Mutations in a minibinder against a Caldilineae glycosyl transferase family 28 protein

The target was a glycosyl transferase family 28 C-terminal domain-containing protein from Caldilineae.

Target sequence: MIFCTVGTTEFDPLVQAMDALAPGMDEPVIFQIGQGVYEPVHGEWFRFRSSIEDLVAEASLVVAHGGFGTTVEVLQSETPLVSVPNPDRYDQHQEAILRRFETDGYLVACYDLADLANAITHARTTPLRRYPRPQTTLHLEIGAFLANRRR

Starting binder sequence: SSEKLEEKIKEIYIKNAPYFKEDLQEVIKIFGGEFDDEIYKEILDLKENPFSEEGIDEQIKKLVDLLEKVN

Structure prediction before any mutation:
């Protein structure tokens, strides 16, 4: 199945665009519409759950708003991700990080909903890189800072 | 300088984004006994809501300002 989610926010244009594509998909679409008012007619939907981890793991593809919580959860899985930033809710800093993830090949970014069908096809046919688990280094930088302060 | 630490934290955040809470957890493990309650709470707030919808720059600046007060 395809999992389309806006998390706990609202992003009716994304839900509407995915709902329009759902009849042509070769698998069912499940929607999390959060606080949105548009109710999809071509798939099951819900607003909130205690966890979406099982849906993300079961999905063949996630189509999601570009919230960091959702992005992190999907990137930590092997599930392909199409991320659609909501221009009304993101600052330039968060958009810059999304573009970096796209450039590094961890997800497909879709900045224009008119391109959503093409973005889905791309994510289904292109092997996306698994996000690497880095070593922790923040404690080293804080330690150096604190040592200089104590002198 | 505090500004250099802010830049380094932002670089680590960007590099580690899906796993940045592990960096924060290691900081608590190593330095938690040296931190007063205000610093500890700020690190926990970052760890629990690391970057949902609010600006990361202000959270990093607040943390660094607090760290400047550690003796």
């Amino acid at each position: 199945m395809i999992f389309c989610t806006v998390g706990t926010t609202e992003f009716d244009p994304l839900v509407q665009a995915m709902d329009a594509l759902a009849p042509g998909m070769d698998e069912p679409v499940i929607f999390q519409i959060g606080q949105g008012v548009y109710e999809p007619v071509h798939g099951e939907w819900f607003r909130f759950r205690s966890s979406i981890e099982d849906l993300v793991a079961e999905a063949s593809l996630v189509v999601a708003h570009g919230g960091f919580g959702t992005t992190v959860e999907v990137l930590q899985s092997e599930t392909p991700l199409v991320s659609v930033p909501n221009p009304d809710r993101y600052d330039q800093h968060q958009e810059a990080i999304l573009r970096r993830f796209e450039t590094d090949g961890y997800l497909v970014a879709c900045y224009d909903l008119a391109d959503l069908a093409n973005a889905i096809t791309h994510a289904r046919t292109t092997p996306l890189r698994r996000y690497p688990r880095p070593q922790t280094t923040l404690h080293l930088e804080i330690g150096a800072f604190l040592a200089n302060r104590r002198r | 300088s505090s500004e250099k630490l802010e830049e380094k934290i932002k670089e680590i955040y960007i590099k580690n984004a899906p796993y940045f809470k592990e960096d924060l957890q290691e900081v608590i493990k190593i330095f938690g006994g040296e931190f007063d309650d205000e610093i500890y709470k700020e690190i926990l707030d970052l760890k629990e809501n690391p970057f949902s919808e609010e600006g990361i720059d202000e959270q990093i600046k607040k943390l660094v300002d607090l760290l400047e007060k550690v003796n």

All structures and binding changes described here were predicted by computation, and none was observed experimentally.

1. A17T/P18I/F51Y was predicted to strengthen binding relative to the starting binder and became the running best. In a binder loop, T17 reached target I97 and F101 and hydrogen-bonded to R100, where alanine had made only glancing contact. I18 kept proline's contacts with target Q76 and Y131 and added V72, L75 and F101, while Y51 stayed against target F68 and gained a backbone hydrogen bond with Q94. Fuller coverage of this largely nonpolar patch probably helped, although no mutation was tested alone.

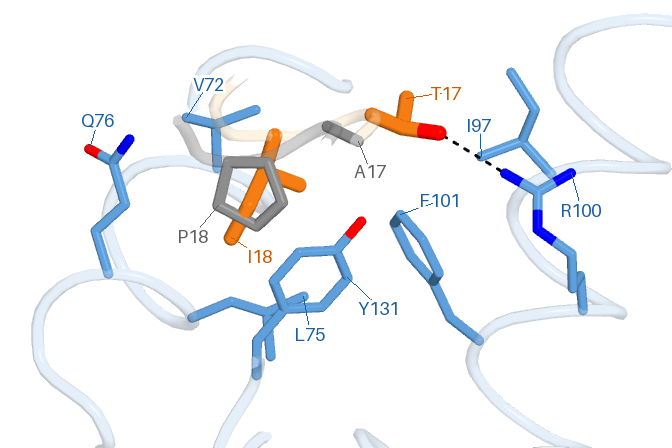
P18I and A17T near target V72, L75, R100 and F101, with old side chains in gray, new ones in orange and target residues in blue. Each close-up shows one of several predicted models, with close polar atoms joined by dashes; the discussion ignores those that don't recur across predictions.

2. L5T/E22I ranked far lower than the running best. Binder L5, in helix 1, had rested on target E141 and F145, and E22, in helix 2, had formed a salt bridge with target R133. Threonine offers less nonpolar surface and isoleucine has no charge, but the mutant could not be placed reliably, so neither explanation could be checked.

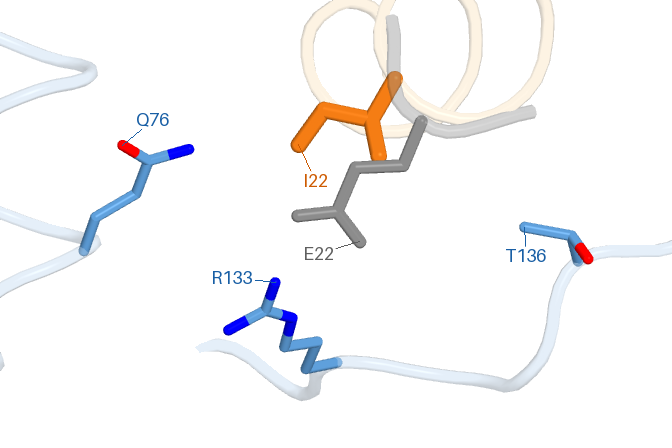
E22I near target Q76, R133 and T136, overlaid on the earlier pose.

3. For I14R/Y19F/F20W, the predicted effect was negative. Binder I14 had made a backbone hydrogen bond with target R100, Y19 had lain along the target's Y131–R133 loop and Q76, and F20 had touched target L138. No dependable complex emerged. A positive charge near R100, the missing hydroxyl or the larger ring could each have contributed.

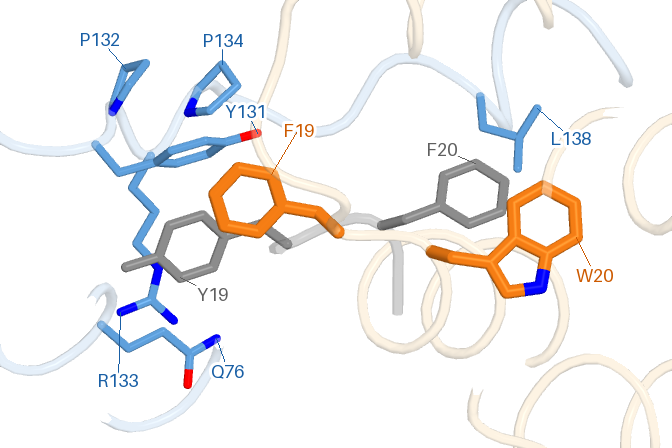
Y19F and F20W near target Q76, Y131, R133 and L138, overlaid on the earlier pose.

4. S2W/I18M/N71Y was disfavored by the calculation. W2 added packing against target F145 and R149, M18 kept the same partners as isoleucine, and Y71 exchanged a backbone hydrogen bond with target R150 for contact with L146. Binder T17 also lost its hydrogen bond to target R100. Extra aromatic contact at the binder's ends apparently did not offset the losses.

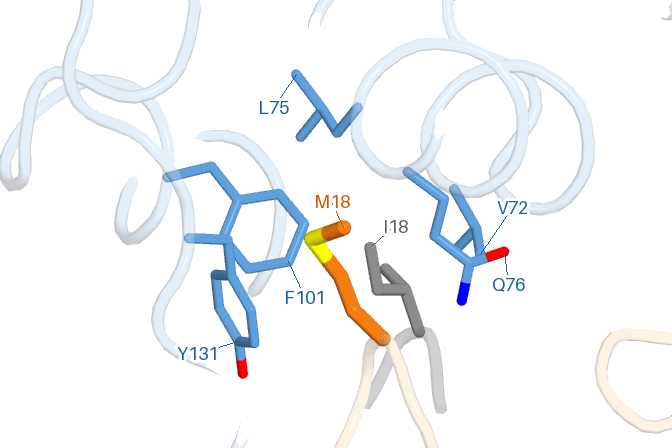
I18M among target V72, L75, Q76, F101 and Y131.

5. K8A/Y19F was predicted to bind much worse, and its position on the target was uncertain. Alanine removed the helix 1 lysine that had formed a salt bridge with target E141, and phenylalanine removed the hydroxyl of binder Y19 beside target Q76 and R133. Y19F had now appeared in two lower-ranked mutants, which suggested a preference for tyrosine without establishing one.

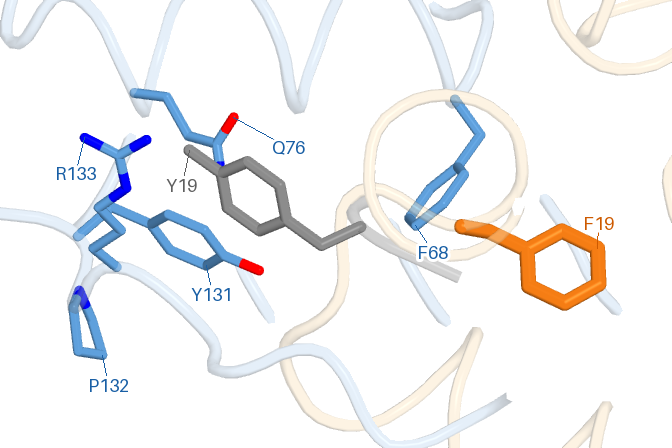
Y19F near target Q76, Y131, P132 and R133.

6. The calculation strongly disfavored F20W/Y51L. Binder F20 had rested on target L138 and Y51 on target F68, and no convincing binding mode was found after the change. Tryptophan may have been too bulky for its site, while leucine gave up the ring that had met F68.

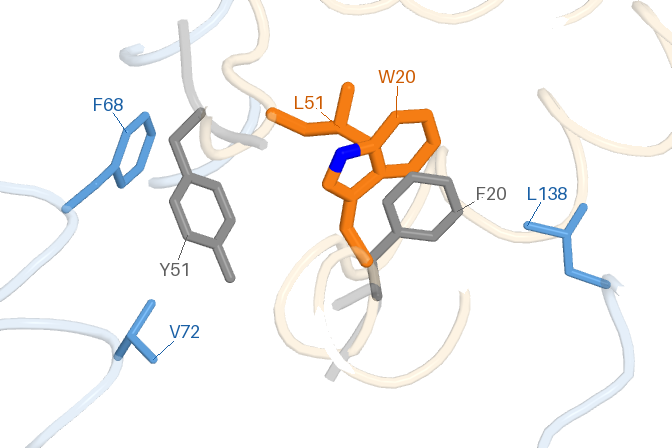
Y51L and F20W near target F68, V72 and L138, overlaid on the earlier pose.

7. L5M/Y51M ranked lower. M5 kept leucine's contacts with target E141 and F145 and added I142. M51 still touched target F68 but lost the backbone hydrogen bond with Q94, and binder K8 no longer packed against target E141. Flexible methionines may have suited these sites less well than leucine and an aromatic ring.

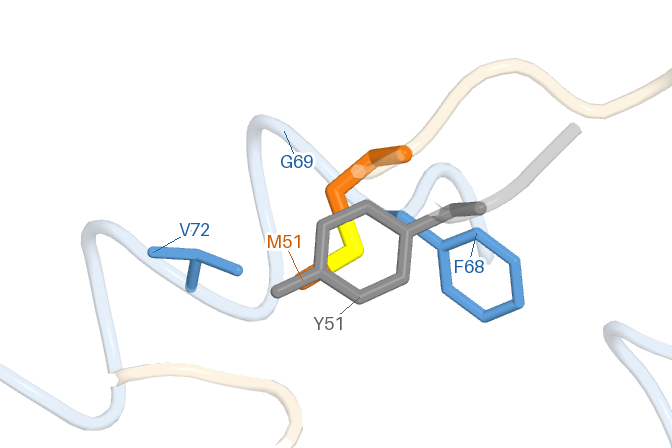
Y51M beside target F68, G69 and V72.

8. F35Y/K69F/N71V had a large negative predicted effect. Binder F35 and K69 had only grazed the target's C-terminal helix, and N71 had been linked to target R150 by a backbone hydrogen bond. The mutant had no well-defined pose, and these sparse contacts did not explain so large a drop.

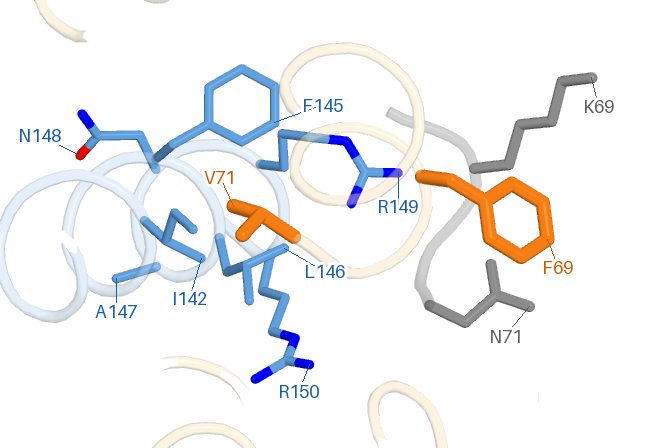
N71V and K69F near target F145, L146, R149 and R150, overlaid on the earlier pose.

9. K15M/E22R/Y51E was predicted to weaken binding greatly, leaving the complex unresolved. Binder K15 had contributed little contact. The other mutations were easier to interpret: R22 would face target R133 with a like charge, and E51 would put a carboxylate where a ring had packed on target F68. Either could have been costly.

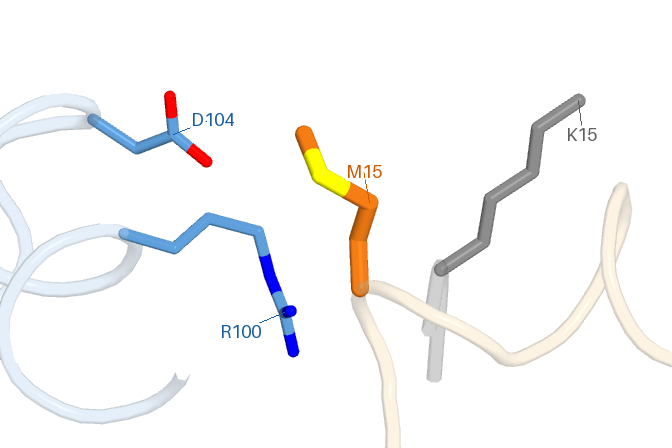
K15M near target R100 and D104, overlaid on the earlier pose.

10. N16D/E22D/E53S ranked far lower and gave no trustworthy pose. Binder N16 had touched target P134, whereas E53 had scarcely reached target D91. D22 kept the negative charge, but its shorter side chain may have fallen short of target R133. A new charge beside P134 was another possible cause.

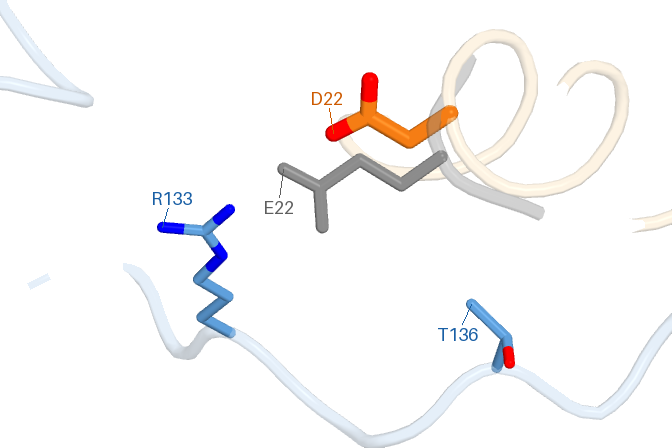
E22D near target R133 and T136, overlaid on the earlier pose.

11. I56P was favored by the calculation and was carried into the running best. Proline, in binder helix 4, touched target H93 just as isoleucine had. Elsewhere, binder E34 formed a salt bridge with target R150, and binder Y19 lost contact with target P132. The local contacts did not explain the gain, which may have come from a stiffer backbone or a small shift in the binder's position.

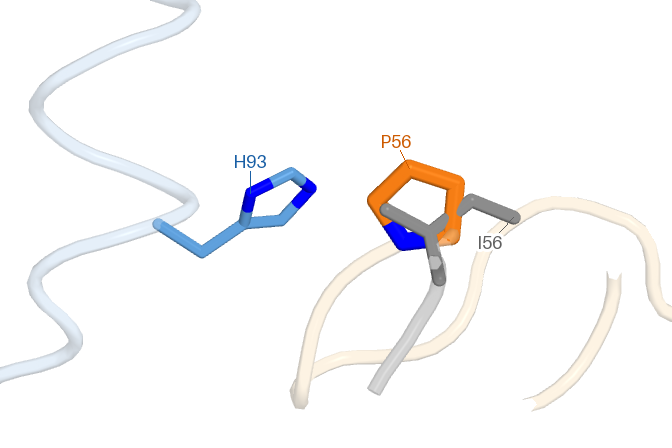
I56P beside target H93.

12. Y13F was predicted to bind much worse. Binder Y13, in helix 1, had only brushed target H93 and I97, yet removing its hydroxyl left no reliable complex. The interface contacts did not account for this. The hydroxyl may have supported the binder's own structure.

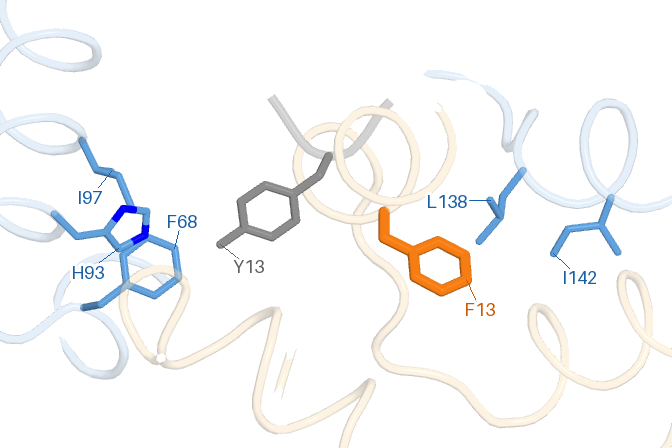
Y13F near target H93, I97 and L138, overlaid on the earlier pose.

13. The predicted effect of E26Q was strongly negative. In binder helix 2, glutamine kept glutamate's contact with target H139 but lost T136. Farther away, binder T17 lost its hydrogen bond to target R100 and its packing on F101, although binder D23 gained a salt bridge with target R133. The cost may therefore have reflected a wider rearrangement in this particular sequence.

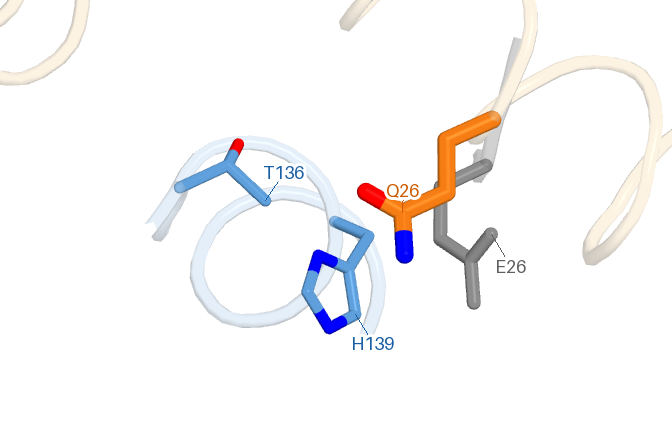
E26Q beside target T136 and H139.

14. F31N/P50V ranked higher and became the running best. Binder F31, in helix 2, had covered target H139, I142, G143 and L146. The smaller asparagine kept H139 and I142 and hydrogen-bonded to the H139 backbone, while binder E34 moved into contact with target L146. Position 50, in a binder loop, made no lasting contact before or after. The new polar interaction may have helped, but an indirect effect of V50 could not be excluded.

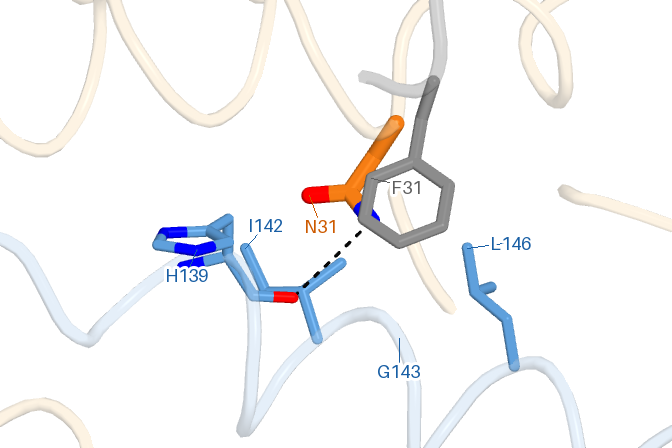
F31N beside target H139, I142, G143 and L146.

15. L24F/V70R was heavily disfavored, and the calculation did not settle on a pose. Binder L24 had touched target L138, and V70, near the binder's C-terminus, had touched target L146. Phenylalanine may have crowded the first site, while arginine brought positive charge to a nonpolar contact near target R149 and R150.

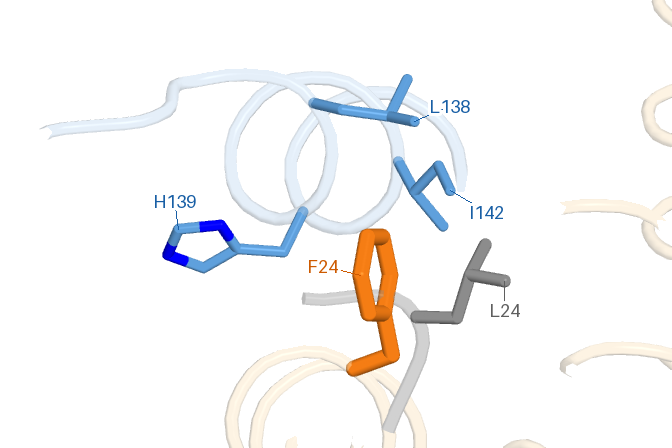
L24F near target L138, H139 and I142, overlaid on the earlier pose.

16. L5E/V27A was predicted to weaken binding sharply. Glutamate replaced a leucine that had packed on target F145 and would sit near the like-charged E141. Alanine shortened binder V27, which had fitted against target L138, H139 and I142. Charge repulsion and lost packing were both plausible, though the bound arrangement remained uncertain.

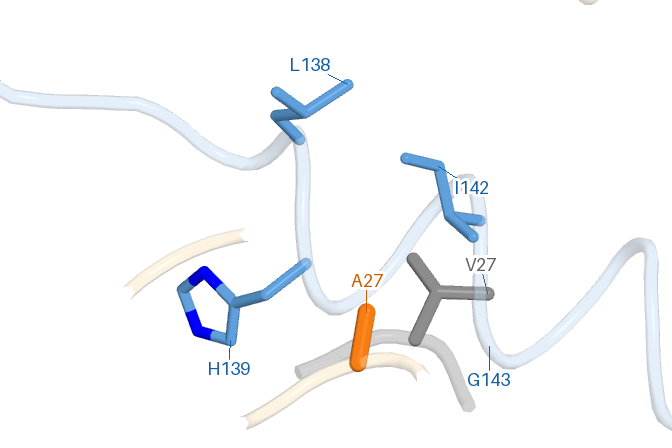
V27A near target L138, H139 and I142, overlaid on the earlier pose.

17. Y19M/F20I ranked far lower. Binder Y19 had met target Q76, Y131 and R133, and F20 had met target L138, but neither replacement held a steady contact. The neighboring binder residues suffered too: I18 lost target L75 and F101, and T17 lost its hydrogen bond to R100. The original rings probably helped seat this whole loop.

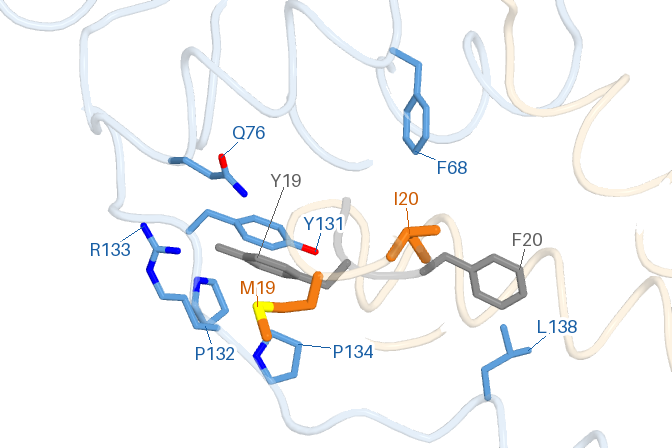
Y19M and F20I near target Q76, Y131, R133 and L138.

18. D23E/E26Q/E68S was predicted to bind better and was retained. Binder D23 had by then only packed on target L138. The longer E23 also reached T136 and hydrogen-bonded to the backbone of T137 and L138, restoring interactions present in the starting design. Binder S68 kept the backbone hydrogen bond with target R149, and binder E22 regained its salt bridge with target R133. Q26 touched both T136 and H139 this time, so the earlier penalty for E26Q evidently depended on context or was outweighed here.

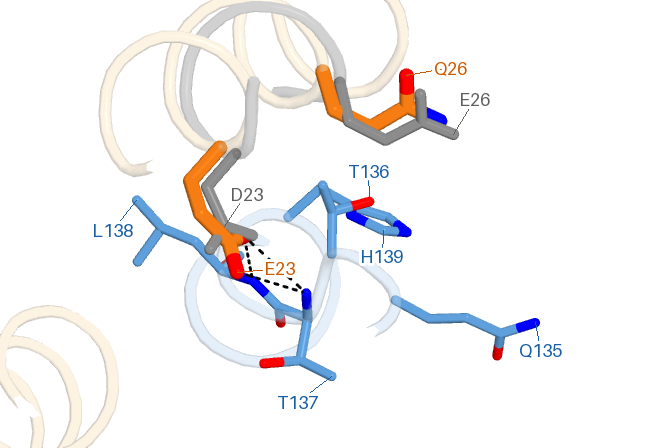
D23E and E26Q beside target T136, T137, L138 and H139.

The best design overall was this last mutant, which carried A17T/P18I/D23E/E26Q/F31N/P50V/F51Y/I56P/E68S. It ranked far higher than the starting binder, and its interface was predicted with confidence.

Final binder sequence: SSEKLEEKIKEIYIKNTIYFKEELQQVIKINGGEFDDEIYKEILDLKENVYSEEGPDEQIKKLVDLLSKVN

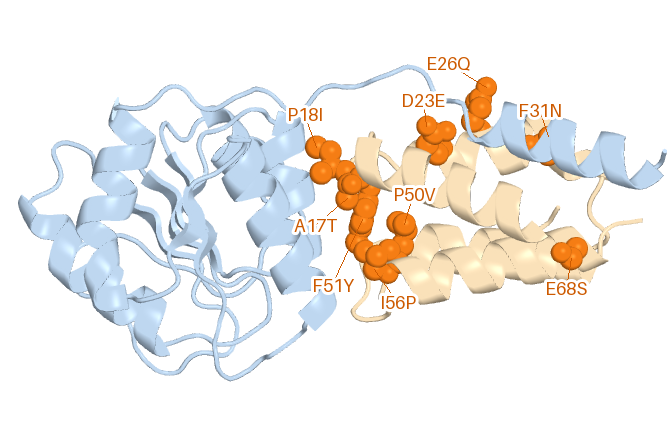
The final complex, with the target in pale blue, the binder in pale orange and side chains that differ from the start as orange spheres.

The predictions favored a binder that engaged two regions of the target, although most mutations were assessed only in combination. At the patch around target V72, L75, R100, F101 and Y131, they favored a small hydrogen-bonding residue at binder position 17, a branched nonpolar one at 18 and tyrosine at 19, with an aromatic ring at 51 against target F68. Along the helix bearing target L138, I142, F145 and L146, they favored keeping the nonpolar binder residues L5, F20, L24, V27 and V70. Polar interactions bordered this strip: binder E22 paired with target R133, E23 with the backbone of target T137 and L138, N31 with the backbone of target H139, and E34 with target R150. Proline at binder position 56 and the hydroxyl of Y13 were each favored in single mutants, for reasons the contacts left open.

The calculations argued against placing like charges beside target R133 or E141, putting charged residues on the nonpolar contacts, removing the rings at binder positions 19, 20 and 51, or enlarging the side chains facing target L138 at positions 20 and 24. Glutamine at binder position 26 was favored only in combination, so it should not be assumed to transfer to another design.